Client: The target is a helix-turn-helix domain-containing protein from Treponema, or possibly one domain of it. The site spans its N-terminal stretch, nearby helices, and two strands with their connecting loop.

Target sequence: MAVQFFSSDEIAERANVSRSAVLKWACNNDVGFLGKGVRKTYVFTEEDYERFLKRPKPGKRAKTVDNS

Starting minibinder: SRAARRRAIAAQLDAFIDSMIINWILNGTPPDYDPDNPEGAAESPKEREKAAPPPTPDELAELLAQKRDIIPRIADRLA

Consultant: Every structure and effect on binding here is a computational prediction, not a measurement. Each step is compared with the reference, the best design so far.

Client: Binder loop residue D36 only grazes target K24 and C27. Does D36E lose or gain affinity?

Consultant: Neither, by prediction. The longer glutamate rests against target C27, apparently too small an addition to matter.

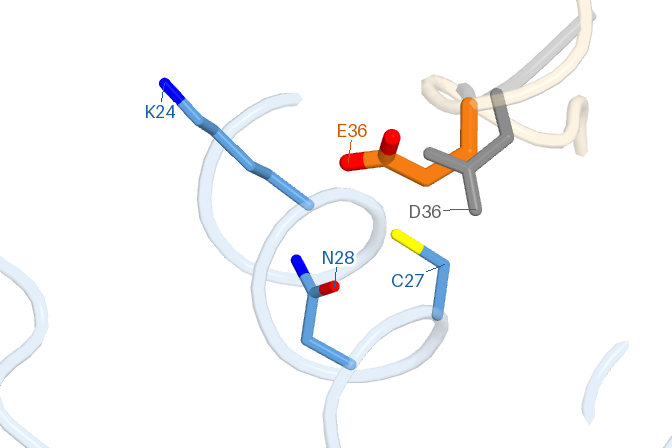
D36E is shown with target K24, C27 and N28, the old side chain gray, the new orange and the target's residues blue. In every panel, a dashed line is a polar contact in that particular model; the description keeps to bonds found in a majority of the models.

Client: Loop residue Y33 lies against target L23. What consequence does Y33V have?

Consultant: Predicted binding is about unchanged. Valine just brushes target L23 and V38, so the aromatic ring seems dispensable.

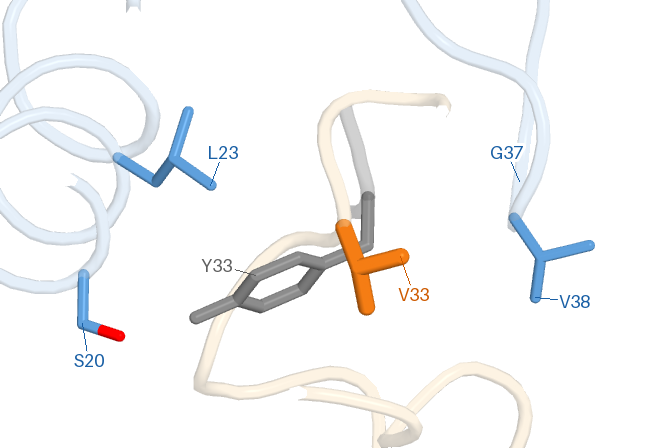
Y33V is shown with target S20, L23 and V38.

Client: R77, in helix 4, forms a salt bridge with target E47. Is R77M likely to make the binder stickier?

Consultant: No, likely unchanged. Methionine finds no lasting contact, and binder P35 leaves target L23. The salt bridge apparently contributes little.

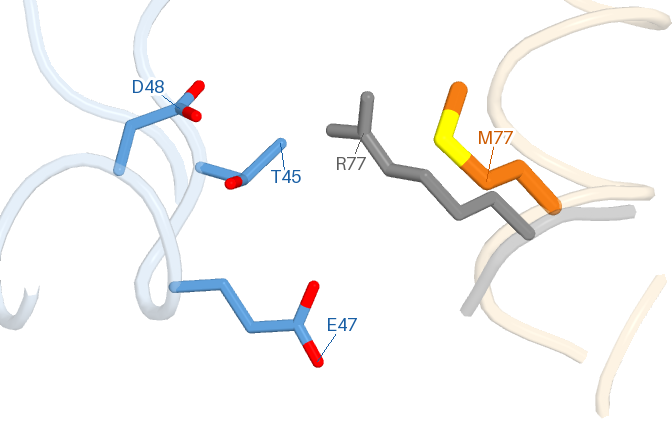
R77M is shown with target T45, E47 and D48.

Client: The backbone of loop residue P53 hydrogen-bonds to target R39. Does P53G help or hurt?

Consultant: It is predicted to help, and becomes the reference. Glycine keeps that bond, and its flexibility may let neighbouring segments resettle. Binder P30 now meets target R39, binder P31 shifts from R39 to target T41, and binder D34 hydrogen-bonds to target S20. Meanwhile, binder D32 gives up its salt bridge to target R19 and its backbone bond to target K40.

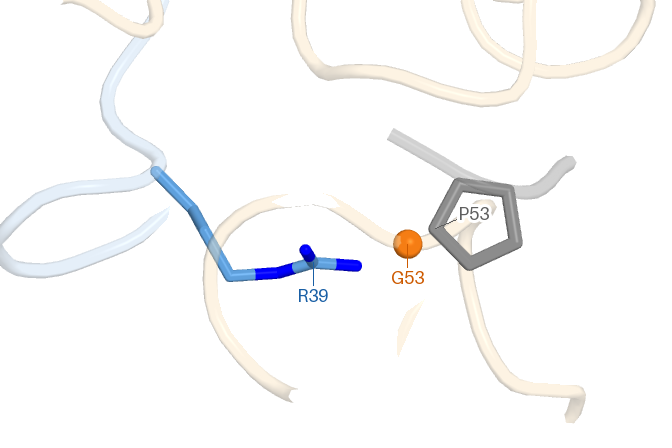
P53G is shown with target R39.

Client: I70, in helix 4, sits against target G32. Tell me whether I70L gains or loses affinity.

Consultant: Neither; computed affinity holds. Leucine skims target G32, F33, L34 and V43, suggesting some tolerance in hydrophobic shape here.

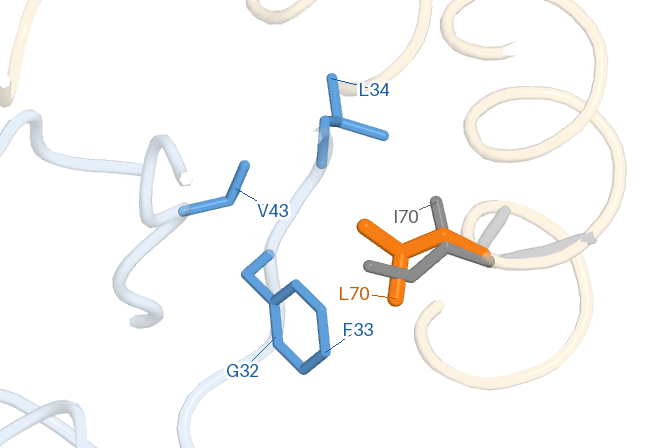
I70L is shown with target G32, F33, L34 and V43.

Client: Loop residue P54 hydrogen-bonds through its backbone to target R39. Does P54E lose or gain affinity against the reference?

Consultant: Neither gain nor loss is expected. Glutamate keeps the bond, which presumably needs no particular side chain.

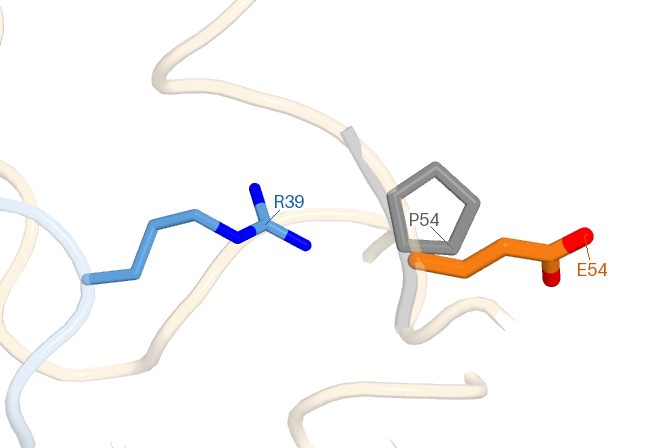
P54E is shown with target R39.

Client: I74, in helix 4, touches target F5. What does I74P do to binding?

Consultant: Modelled binding becomes weaker. Proline makes no stable contact, and binder L78 also loses target F5, although binder I70 gains target L34. Proline lacks the backbone amide hydrogen that a helix uses, so it probably disturbs helix 4.

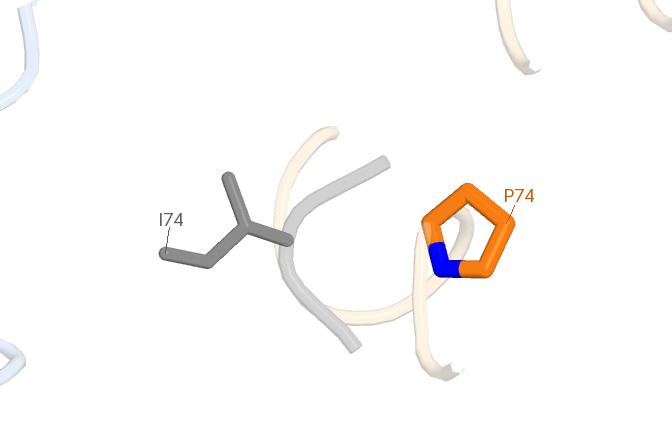
I74P is shown with the old binder overlaid on the new pose.

Client: Loop residue P31 touches target T41, and its backbone bonds to target R19. Is P31H likely to be stickier?

Consultant: No, likely much the same. Histidine keeps the backbone bond and trades T41 for contact and a hydrogen bond with target S7, while binder M20 loses target V43. These changes may cancel.

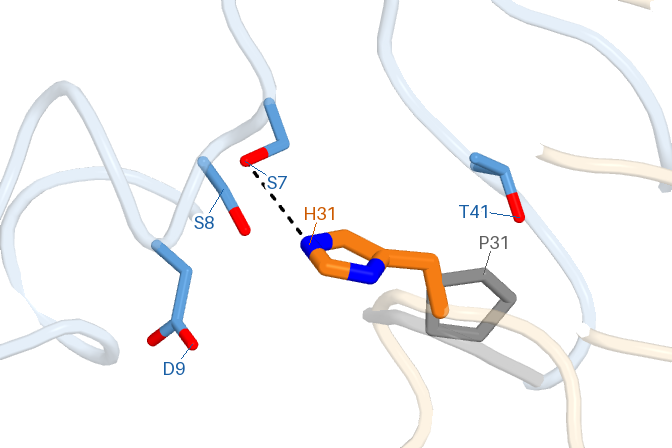
P31H is shown with target S7, S8, D9 and T41.

Client: L63, in helix 4, leans on target L34. Does L63Y help or hurt?

Consultant: It hurts in the prediction. Tyrosine reaches target L34, G35 and T41, hydrogen-bonding to T41 and the target R39 backbone, but binder M20 loses target V43. The added contacts don't explain the decline; perhaps the ring crowds a spot better suited to leucine.

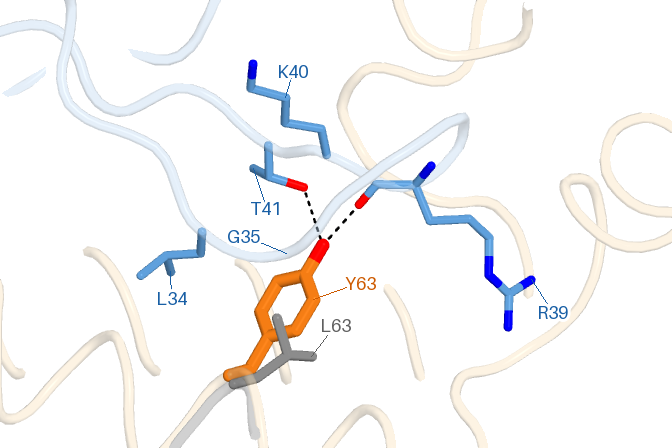
L63Y is shown with target L34, G35, R39 and T41.

Client: K50, in helix 3, makes a backbone hydrogen bond to target R39. Tell me whether K50A gains or loses affinity.

Consultant: Neither, as modelled. Alanine preserves the bond, so the lysine side chain appears unnecessary.

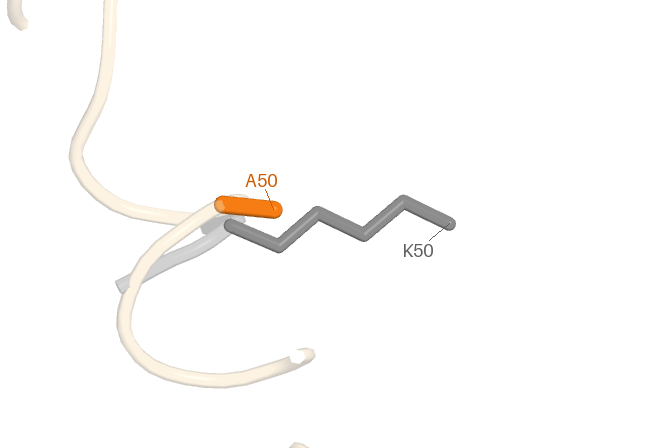
K50A is shown in close-up.

Client: Loop residue P30 rests against target R39. Does P30D lose or gain affinity?

Consultant: It loses predicted affinity, although aspartate keeps that contact and adds a hydrogen bond to target T41. Contacts alone don't account for this. Losing proline's rigidity, or partly burying a charge, might be the cost.

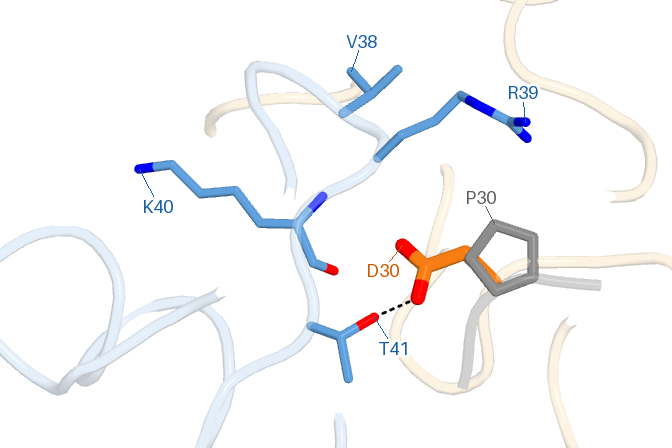
P30D is shown with target V38, R39, K40 and T41.

Client: E62, in helix 4, forms a salt bridge with target K36. What consequence does E62F have?

Consultant: Essentially none for computed binding. Phenylalanine lies against target G35 and K36, and that packing may compensate for the lost charge pair.

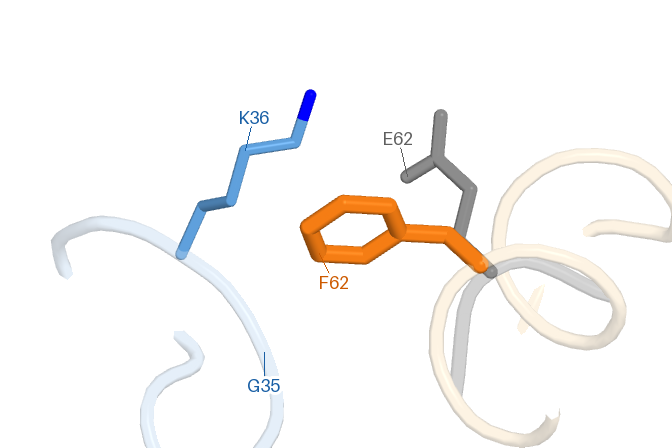
E62F is shown with target G35 and K36.

Client: F16, in helix 1, nestles among target F5, F6, S7 and V43. Is F16I likely to be stickier?

Consultant: No, likely less sticky. Isoleucine retains only target F5, and binder Q12 loses its packing with target V3, though binder Y33 gains target V38. The broad ring probably fills a largely hydrophobic patch that a smaller, branched side chain cannot span.

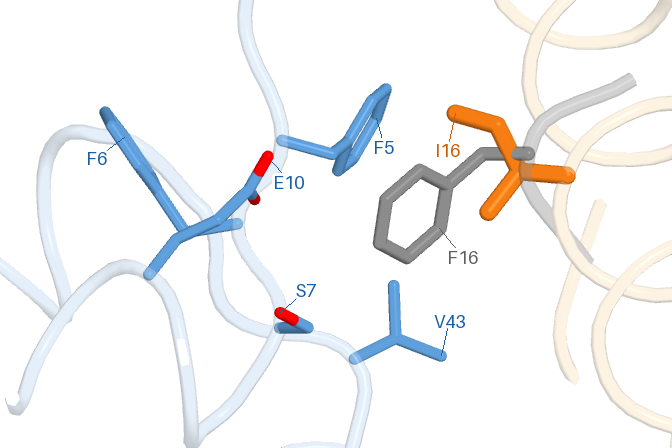
F16I is shown with target F5, F6, S7 and V43.

Client: Back to I74, which touches target F5 from helix 4. Does I74S help or hurt?

Consultant: Neither, by prediction. Serine has no lasting target contact, and binder I70 loses target G32. Since losing the F5 contact is tolerated here, backbone disruption is the likelier explanation for proline's effect.

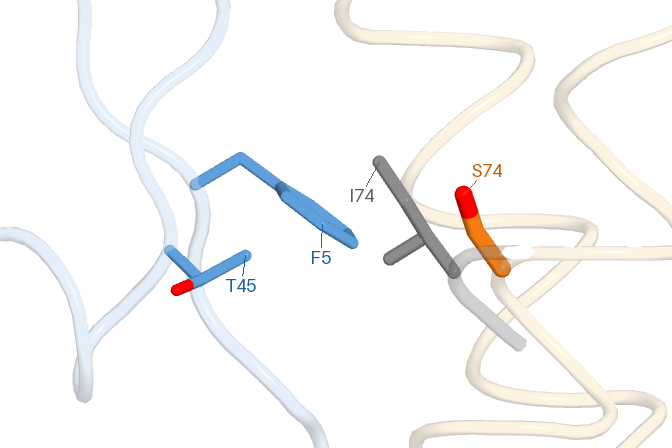
I74S is shown with target F5 and T45.

Client: Binder loop residue E43 has no consistent contact with the target. Tell me whether E43L gains or loses affinity.

Consultant: It gains predicted affinity and joins P53G in the reference. Leucine settles against target V38, probably covering a hydrophobic surface that suits charged glutamate poorly.

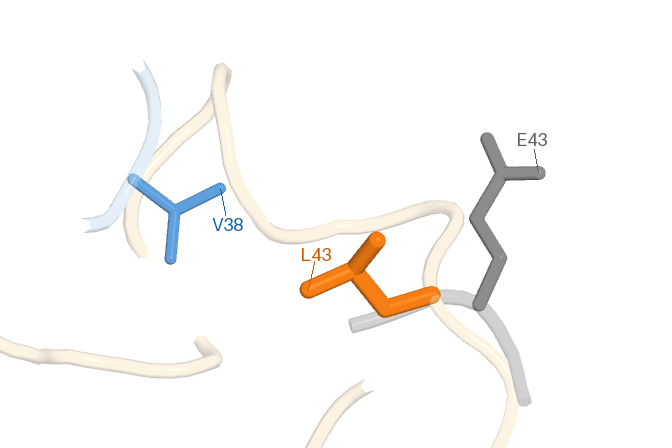
E43L is shown with target V38.

Client: In this reference, helix 4's I70 still touches target G32. Does I70L now lose or gain affinity?

Consultant: Again, neither is predicted. Leucine lightly brushes target G32, F33, L34 and V43, seemingly an even exchange, so isoleucine stays.

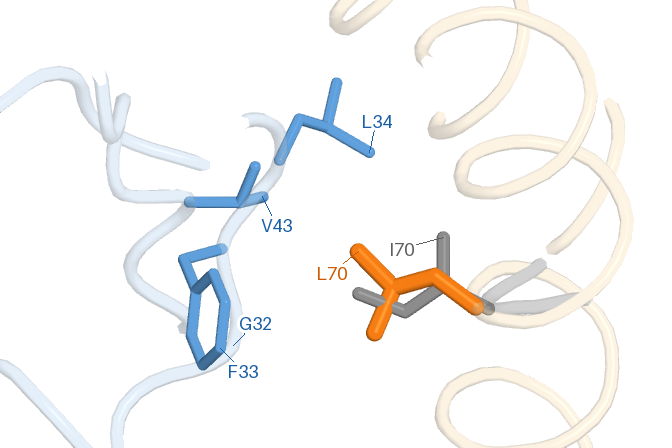
I70L is shown beside target G32, F33, L34 and V43.

Client: E59, in helix 4, forms a salt bridge with target R39. How does E59W affect binding?

Consultant: Binding is expected to weaken. Tryptophan lies against target G35 and R39 but cannot pair charges. Binder D32 gains contacts with target K40 and Y42, as does binder A51 with target R39. However, binder M20, D34 and I74 lose their links to target V43, S20 and F5, respectively. The missing salt bridge and the rearrangement may both contribute.

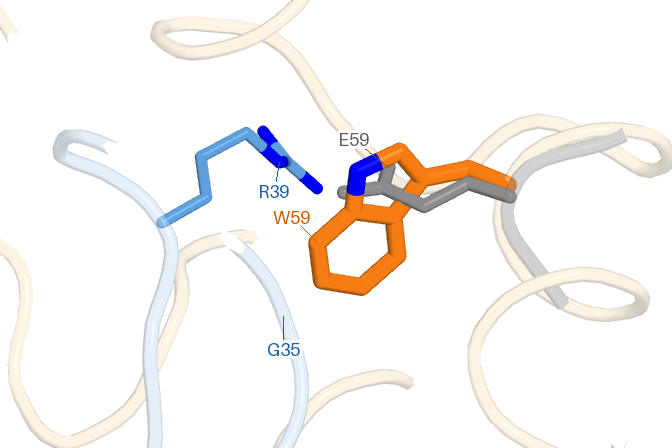
E59W is shown with target G35 and R39.

Client: Q12, in helix 1, touches target A2 and V3 and hydrogen-bonds to the latter's backbone. Is Q12N likely to be stickier?

Consultant: No, likely unchanged. The shorter amide loses the packing but keeps the bond, which may suffice. Binder D32, N37 and E39 gain contacts with target Y42, V38 and G37, respectively, while binder D34 loses its bond to target S20.

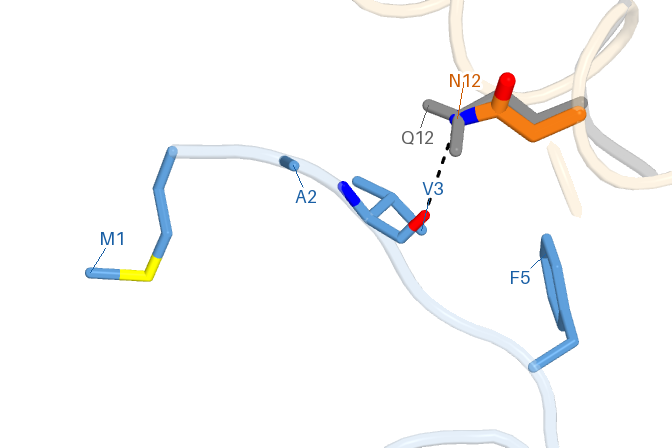
Q12N is shown with target M1, A2, V3 and F5.

Client: Binder G40, in helix 2, scarcely reaches target V38. Does G40V help or hurt?

Consultant: It helps, as computed, and is carried forward. Valine sits against target V38, while binder L43 loses that contact. Position 40 may be better placed to cover this hydrophobic side chain.

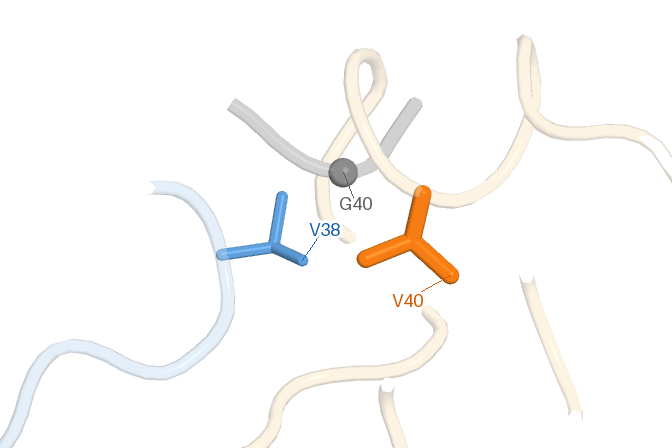
G40V is shown with target V38.

Client: Which design ranks best overall?

Consultant: The one combining the mutations P53G, E43L and G40V. Its predicted binding is far better than the starting design's, and its interface is modelled with confidence.

Its sequence: SRAARRRAIAAQLDAFIDSMIINWILNGTPPDYDPDNPEVAALSPKEREKAAGPPTPDELAELLAQKRDIIPRIADRLA

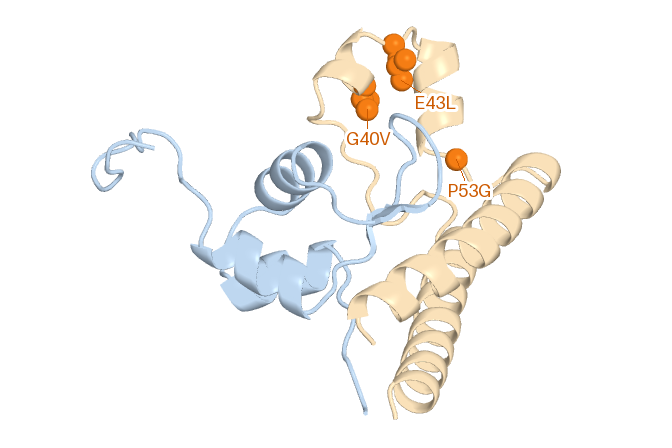
The whole final complex shows the target in pale blue, the binder in pale orange, and the side chains that differ from the start as orange spheres.

Client: What does this target want from a binder?

Consultant: The predictions favor a hydrophobic face built around an aromatic binder F16, which spans target F5, F6, S7 and V43. Binder I9, L13, I17, M20, L63 and L78 extend that face, though of these only position 63 is varied. They also favor a nonpolar side chain against target V38, supplied by leucine at binder position 43 or, once added, valine at 40. Whether L43 is still needed beside V40 is untested.

Target R39 is held by binder backbone hydrogen bonds and a salt bridge. Around it, the predictions favor a binder with flexible glycine at 53, proline at 30 and glutamate at 59. The salt bridges from binder positions 62 and 77 look replaceable.

They disfavor proline at 74 in helix 4, the smaller isoleucine at 16, aspartate at 30, and bulky aromatics at 59 or 63, even where these mutations bring new contacts.